The target is an ABM domain-containing protein from a Desulfobacteraceae bacterium.

Target sequence: MTVKILIKRQFKDGALKDAHEMLTQARINAMGFKGYISSETLSGCDNPNKVNVLSLWQNKEAWDLYAKSDVRKENENKYANVLENPTEYETFILGMQM

Starting nanobody, numbered sequentially: QVQLVESGGGLVQAGGSLRLSCTASGYTSDILLMAWYRQAPGKERELVAAINRYGNTDYADSVKGRFTISRDNTKNTVSLQMDSLKPEDTAVYYCNAKRAPSGSYYVENFWGQGTQVTVSS

In silico complex, binder last:
Amino acid sequence: MTVKILIKRQFKDGALKDAHEMLTQARINAMGFKGYISSETLSGCDNPNKVNVLSLWQNKEAWDLYAKSDVRKENENKYANVLENPTEYETFILGMQM
Amino acid sequence: QVQLVESGGGLVQAGGSLRLSCTASGYTSDILLMAWYRQAPGKERELVAAINRYGNTDYADSVKGRFTISRDNTKNTVSLQMDSLKPEDTAVYYCNAKRAPSGSYYVENFWGQGTQVTVSS
């Protein structure tokens, strides 16, 4: 069942160049996994340091494999110091459940 | 094992065009992403463009609108059309393939030998 992952990040002031690098590398890494479909990057209208990504995957298992991968963990660790707090996640299915 | 064979580099004047090509061979069934990276002297290797098997693309900001990546999944071939070339595009260009076999947490990276692109003023 297709899932959408809301990936929530709050960057420290002055870190948007690093944020761009982090998100670019994360997207490239995700594109290499079976089941990746697309992602959208969203900036807070009143807070440019609030940057969310909506990531669309063929199923939850595909996302879980990527999320637990070395490349995902390494990228999060590399940029941990430019985040106000650790990255947060919310998982959704498309449509309403019956 | 995956092998990458690159072609198309060379010398070109600013404003000119080149087309790079890279073909993957070997065990290629789980290659979901192919990309081009470049490395200029004294600089770190940087992403230029990437494409997955579904046609999703990503580009470095410095090449958007000038470079186009395309992929032929039946041949596992990726091409990079480079238009409106600038001297700052001078670098060794490397083909990259990423493989993430089903059930694996590891991403395997395979690299070509690189091809020199030189853009003269």

Every structure and outcome here is a computational prediction, with no experiment to confirm it.

The first step is Y105→W in the binder's CDR3. Of the two, the starting design is the better predicted binder, so it remains the current lead. Neither settles into a reliable pose, which leaves no contacts to explain the difference.

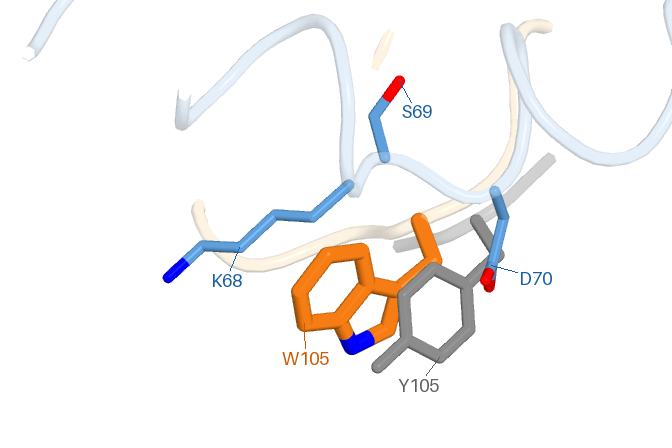
Y105→W with the old binder laid onto the new pose: old side chain gray, new one orange, and target K68, S69 and D70 blue. Each close-up shows one of several predicted models, with close polar atoms joined by dashes; the text counts only contacts that most of the models share.

With A50→G and N56→L together in CDR2, predicted binding gets far better. The binder now has a defined pose, with L56 against target M31 and Y36, and G50 just brushing target I28 and M31. Leucine plausibly suits this hydrophobic patch better than asparagine, and glycine may allow a closer approach, but their contributions cannot be separated. Both are carried forward.

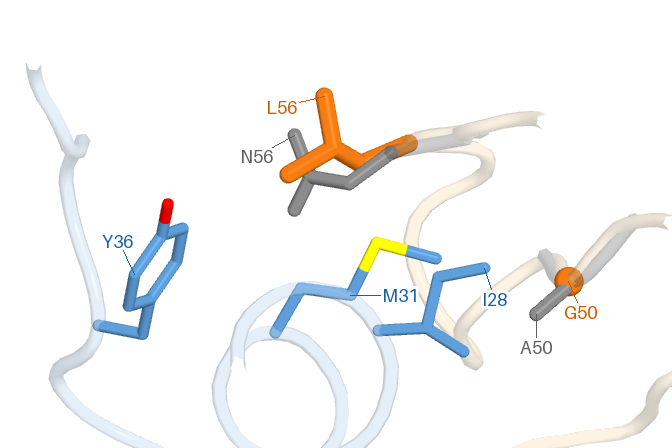
A50→G and N56→L near target I28, M31 and Y36, with the old binder laid onto the new pose.

With N52→P in CDR2 and Y106→T in CDR3, the binder is expected to hold the target far less firmly. In the lead, N52 rests on target M31 and hydrogen-bonds to its backbone, while binder Y106 only grazes target D70. The variant has no dependable pose. Proline cannot donate that hydrogen bond, a plausible cause, though threonine may contribute.

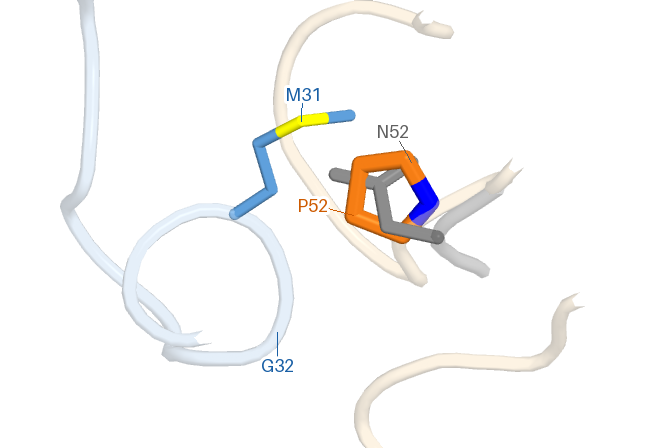
N52→P beside target M31 and G32.

Between the current lead and a G103→F variant in CDR3, the lead is by far the better predicted binder. The glycine makes glancing contact with target L65, and with phenylalanine the pose becomes uncertain. The ring may not fit, or the loop may need glycine's backbone freedom.

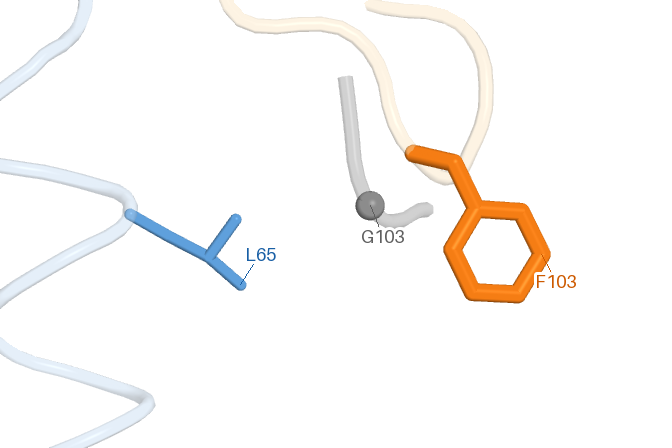
G103→F beside target L65.

When it comes to Y105→N, modelled binding gets much worse. The tyrosine lies against target L65 and K68, with a main-chain hydrogen bond to target D70. Asparagine keeps that bond and the K68 contact but trades L65 for target S69, suggesting that a small amide cannot replace the ring against the leucine.

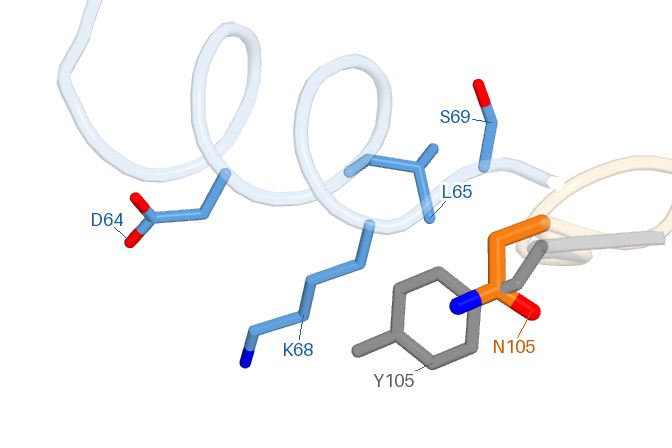
Y105→N among target D64, L65, K68 and S69.

With L56→I, the binder's predicted grip weakens. Leucine reaches both M31 and Y36 on the target, whereas isoleucine reaches only M31. The two are alike in size and hydrophobicity, so the position of the branch probably matters.

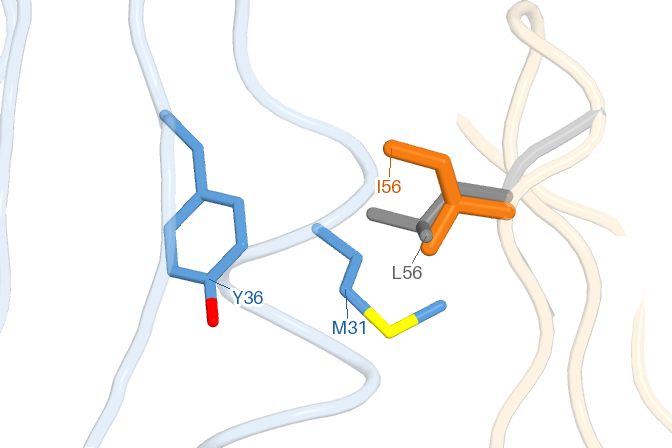
L56→I beside target M31 and Y36.

The next step pairs L32→N in CDR1 with N52→K in CDR2, and the current lead is much the better computed binder. Its L32 contacts target G32 and F33, and its N52 bonds to the backbone of target M31, but the variant cannot be placed reliably. Both replacements of N52 thus coincide with a lost pose, although neither is tested alone.

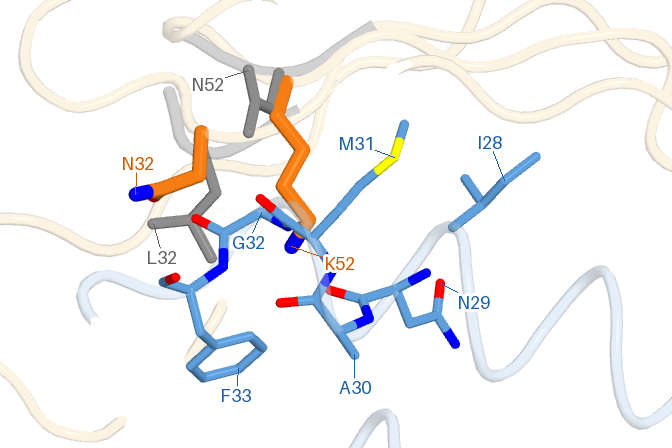
L32→N and N52→K along target I28 to F33, with the variant laid onto the earlier design's pose.

For Y106→S, predicted binding stays about where it was. Either side chain only skims target D70, so the ring seems to add little in this design. The lead keeps its tyrosine.

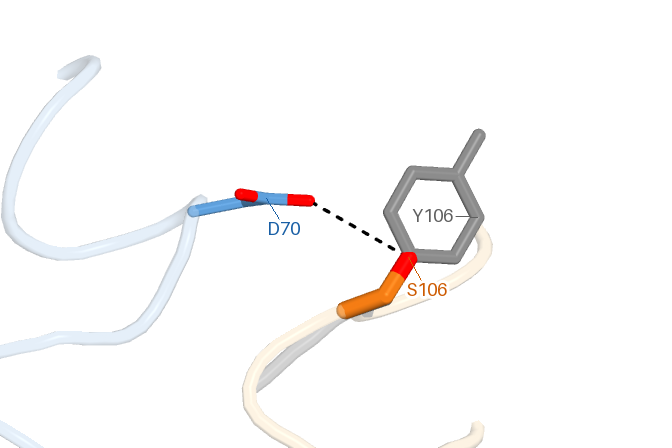
Y106→S beside target D70.

With L32→R, the binder is predicted to hold on more firmly, and this becomes the current lead. Arginine keeps the contact with target G32 but gives up target F33. Elsewhere, binder Y106 settles against target D70, while binder R53 loses its hydrogen bond to the G32 backbone and binder K98 leaves target V71. These exchanges do not readily explain the gain.

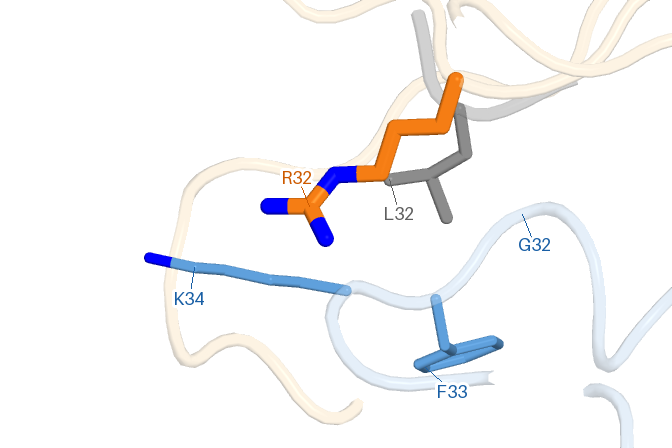
L32→R beside target G32, F33 and K34.

Set against a variant carrying R32→N and L56→F, the current lead is far better in predicted binding. The asparagine adds a hydrogen bond to the backbone of target G32, but the phenylalanine loses target Y36 and only grazes target M31 and I37. The pose also shifts. The ring may be too bulky for leucine's place, though losing the arginine could matter too.

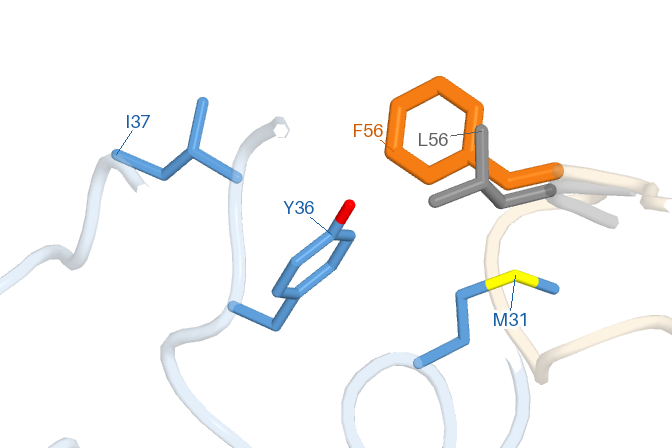
L56→F near target M31, Y36 and I37.

As for D58→I in CDR2, computed binding gets far worse. Both side chains lie against target R27, I28 and M31, but only aspartate forms a salt bridge with R27. Binder L47 also loses contact with target T24 and Q25. The charge pair is probably what makes aspartate valuable here.

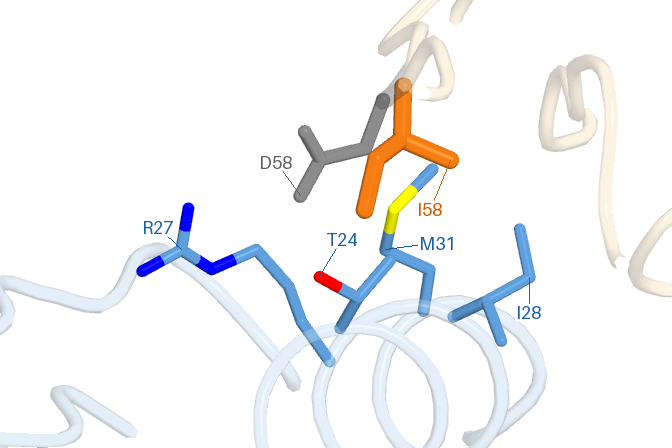
D58→I among target T24, R27, I28 and M31.

With Y105→F, the modelled hold is much weaker. Phenylalanine keeps the contacts with target L65 and K68 and the main-chain bond to target D70, so these do not explain the drop. Only the hydroxyl is missing. Taken with the asparagine result, this suggests that the site wants both ring and hydroxyl.

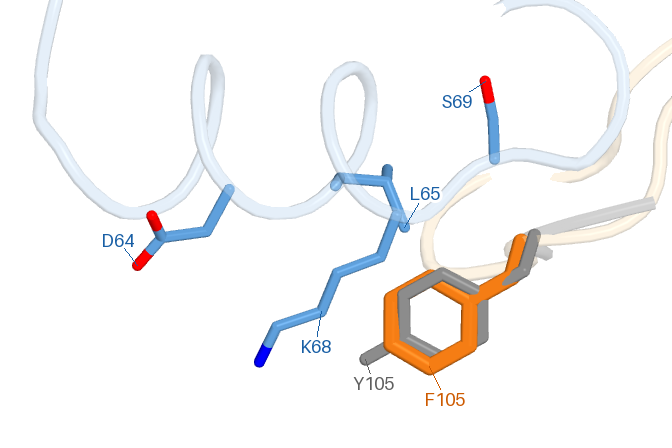
Y105→F among target D64, L65, K68 and S69.

Of the current lead and a K98→R variant in CDR3, the variant is the better predicted binder and takes over. Lysine scarcely reaches target N29, whereas arginine hydrogen-bonds to it, probably helped by its longer reach and several donors. Binder R32 also gains target K34, and binder P101 gains target F33 and L65, while binder L56 and D58 come away from target M31. A like-charge approach between binder E46 and target E21 disappears too, so the benefit may be spread across the interface.

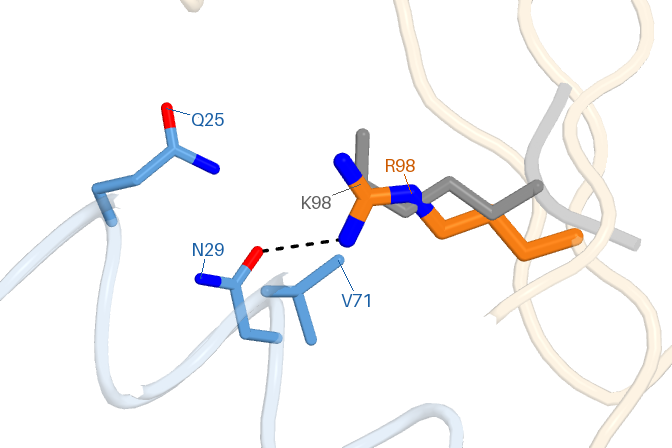
K98→R near target Q25, N29 and V71.

Turning to T57→R in CDR2, predicted binding is essentially unchanged, and the mutation is not kept. This position bonds to target R27 through its own backbone, which arginine does too. The salt bridge from binder E44 to target K78 goes without evident cost, as does the contact of binder P101 with target L65.

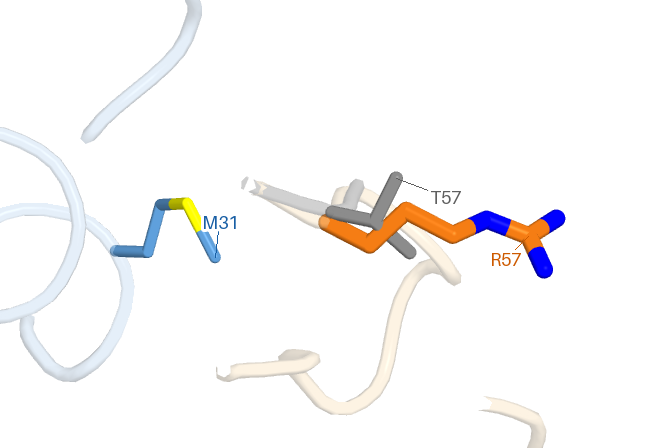
T57→R near target M31.

With Y59→G, also in CDR2, the binder is expected to hold about as firmly, and the lead stands. Both residues make only marginal contact with target T24, which may be why a whole ring can go. Binder P101 again slips off target L65.

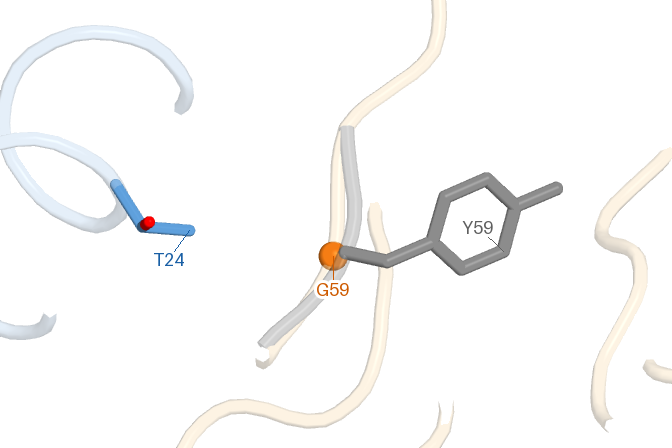
Y59→G beside target T24.

The following step combines R98→K with Y106→R, and the current lead is the better predicted binder. Lysine rests on target V71 instead of bonding to target N29, and the new arginine meets target D70 more loosely than tyrosine does. Binder R32 and P101 lose target K34 and F33, respectively. Undoing the earlier gain at 98 could account for the loss, leaving the effect at 106 unclear.

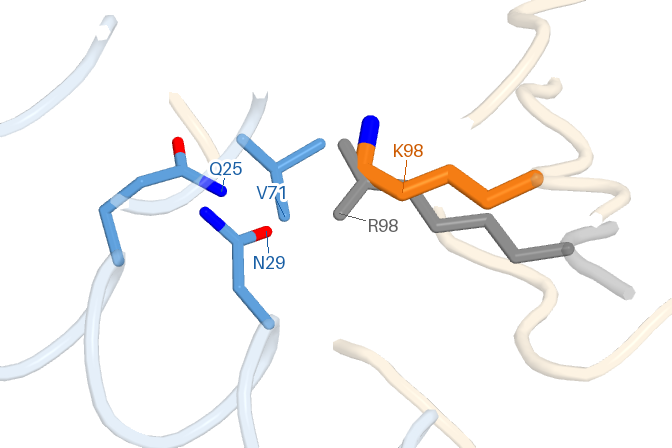
R98→K near target Q25, N29 and V71.

For R32→N together with G50→A, modelled binding gets worse. Asparagine again bonds to the backbone of target G32 but loses target K34, while alanine brushes target I28 and M31 as glycine does. In the binder's framework, Y37, E44 and L47 lose their links to target Q25, K78 and T24, and binder R53 comes near the like charge of target K34. Either mutation could be responsible.

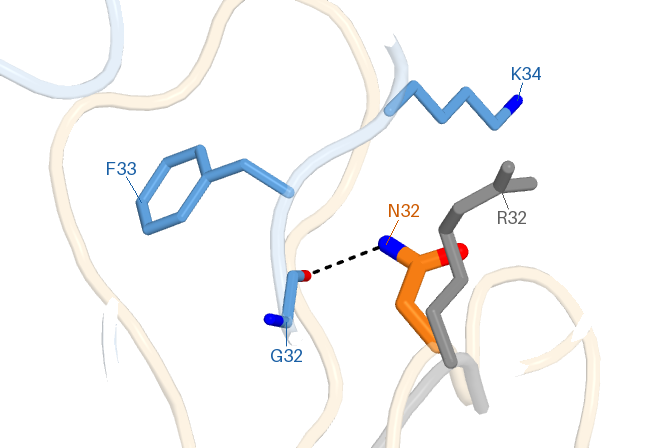
R32→N beside target G32, F33 and K34.

With G50→A and L56→S, the predicted grip is far weaker. Serine loses target Y36 and barely reaches target M31 and I37, and the same framework links disappear. Both A50 variants share those losses, hinting that the methyl group disturbs how the binder sits. The larger drop here may reflect the missing leucine.

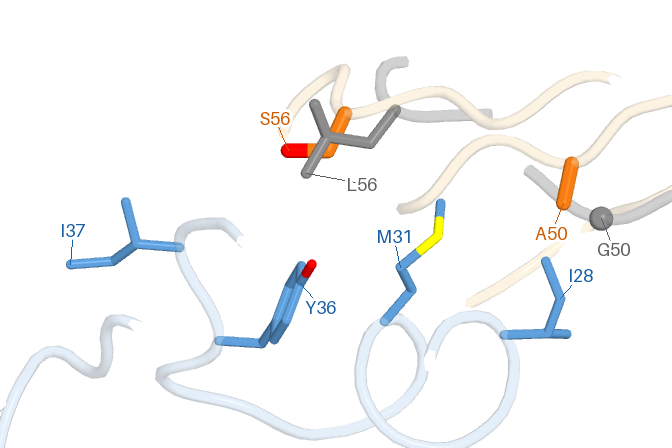
G50→A and L56→S near target I28, M31, Y36 and I37.

Between the current lead and a variant with P101→V and V107→Y in CDR3, the lead is the better computed binder. Its P101 sits against target F33 and L65, and its V107 contacts target F33 and V71, with a backbone hydrogen bond to target D70. In the variant, V101 has no stable partner, Y107 only grazes target V71, and binder Y105 loses its main-chain bond to D70. The loop seems to fit less well, though neither mutation can be singled out.

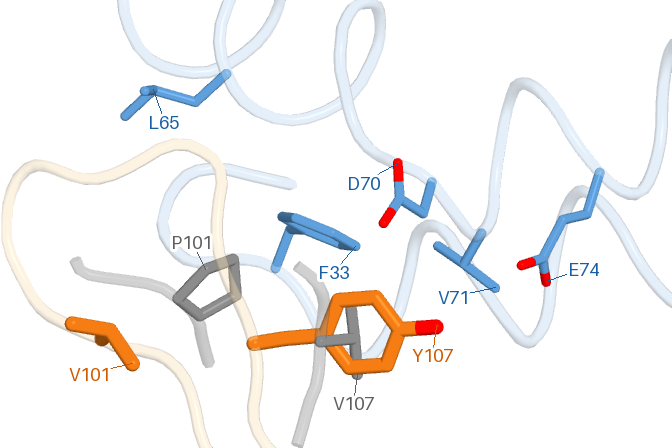
P101→V and V107→Y near target F33, L65, D70, V71 and E74.

The best design overall carries L32→R, A50→G, N56→L and K98→R. It has a confidently modelled interface and is predicted to bind far better than the start.

Final sequence: QVQLVESGGGLVQAGGSLRLSCTASGYTSDIRLMAWYRQAPGKERELVAGINRYGLTDYADSVKGRFTISRDNTKNTVSLQMDSLKPEDTAVYYCNARRAPSGSYYVENFWGQGTQVTVSS

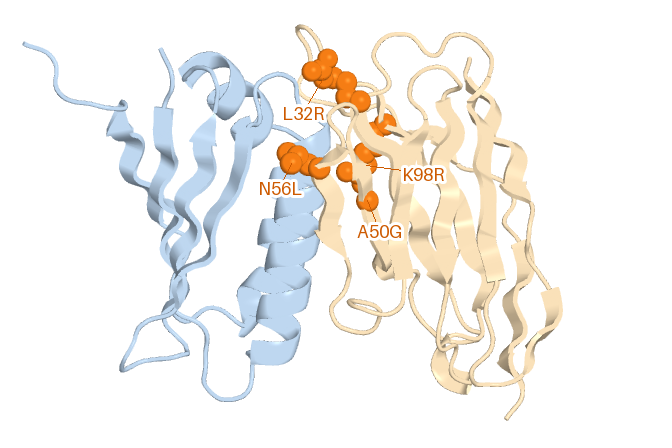
The final complex, with the target pale blue, the binder pale orange and the side chains that differ from the start as orange spheres.

The predictions favor a binder that covers the target's surface around I28, M31 and Y36 with well-fitted hydrophobic groups and meets the neighboring polar groups with specific partners. In the binder's CDR2, that means leucine at 56 against target Y36, aspartate at 58 opposite target R27, and probably asparagine at 52 and glycine at 50, though those two only ever change alongside other mutations. Arginine is preferred to leucine at binder position 32, and to lysine at 98, where it reaches target N29. Binder L33, Y37, L47 and D61 also contact the target but are never varied.

Around target F33, L65, D70 and V71, the predictions favor a CDR3 with tyrosine at 105, glycine at 103, the P101 and V107 pair, and intact backbone bonds to D70. Binder positions 57, 59 and, in an earlier lead, 106 each tolerate a substitution without benefit. The changes to avoid are adding bulk at 103, removing the charge at 58, and replacing L56 or Y105, where even close chemical relatives weaken predicted binding.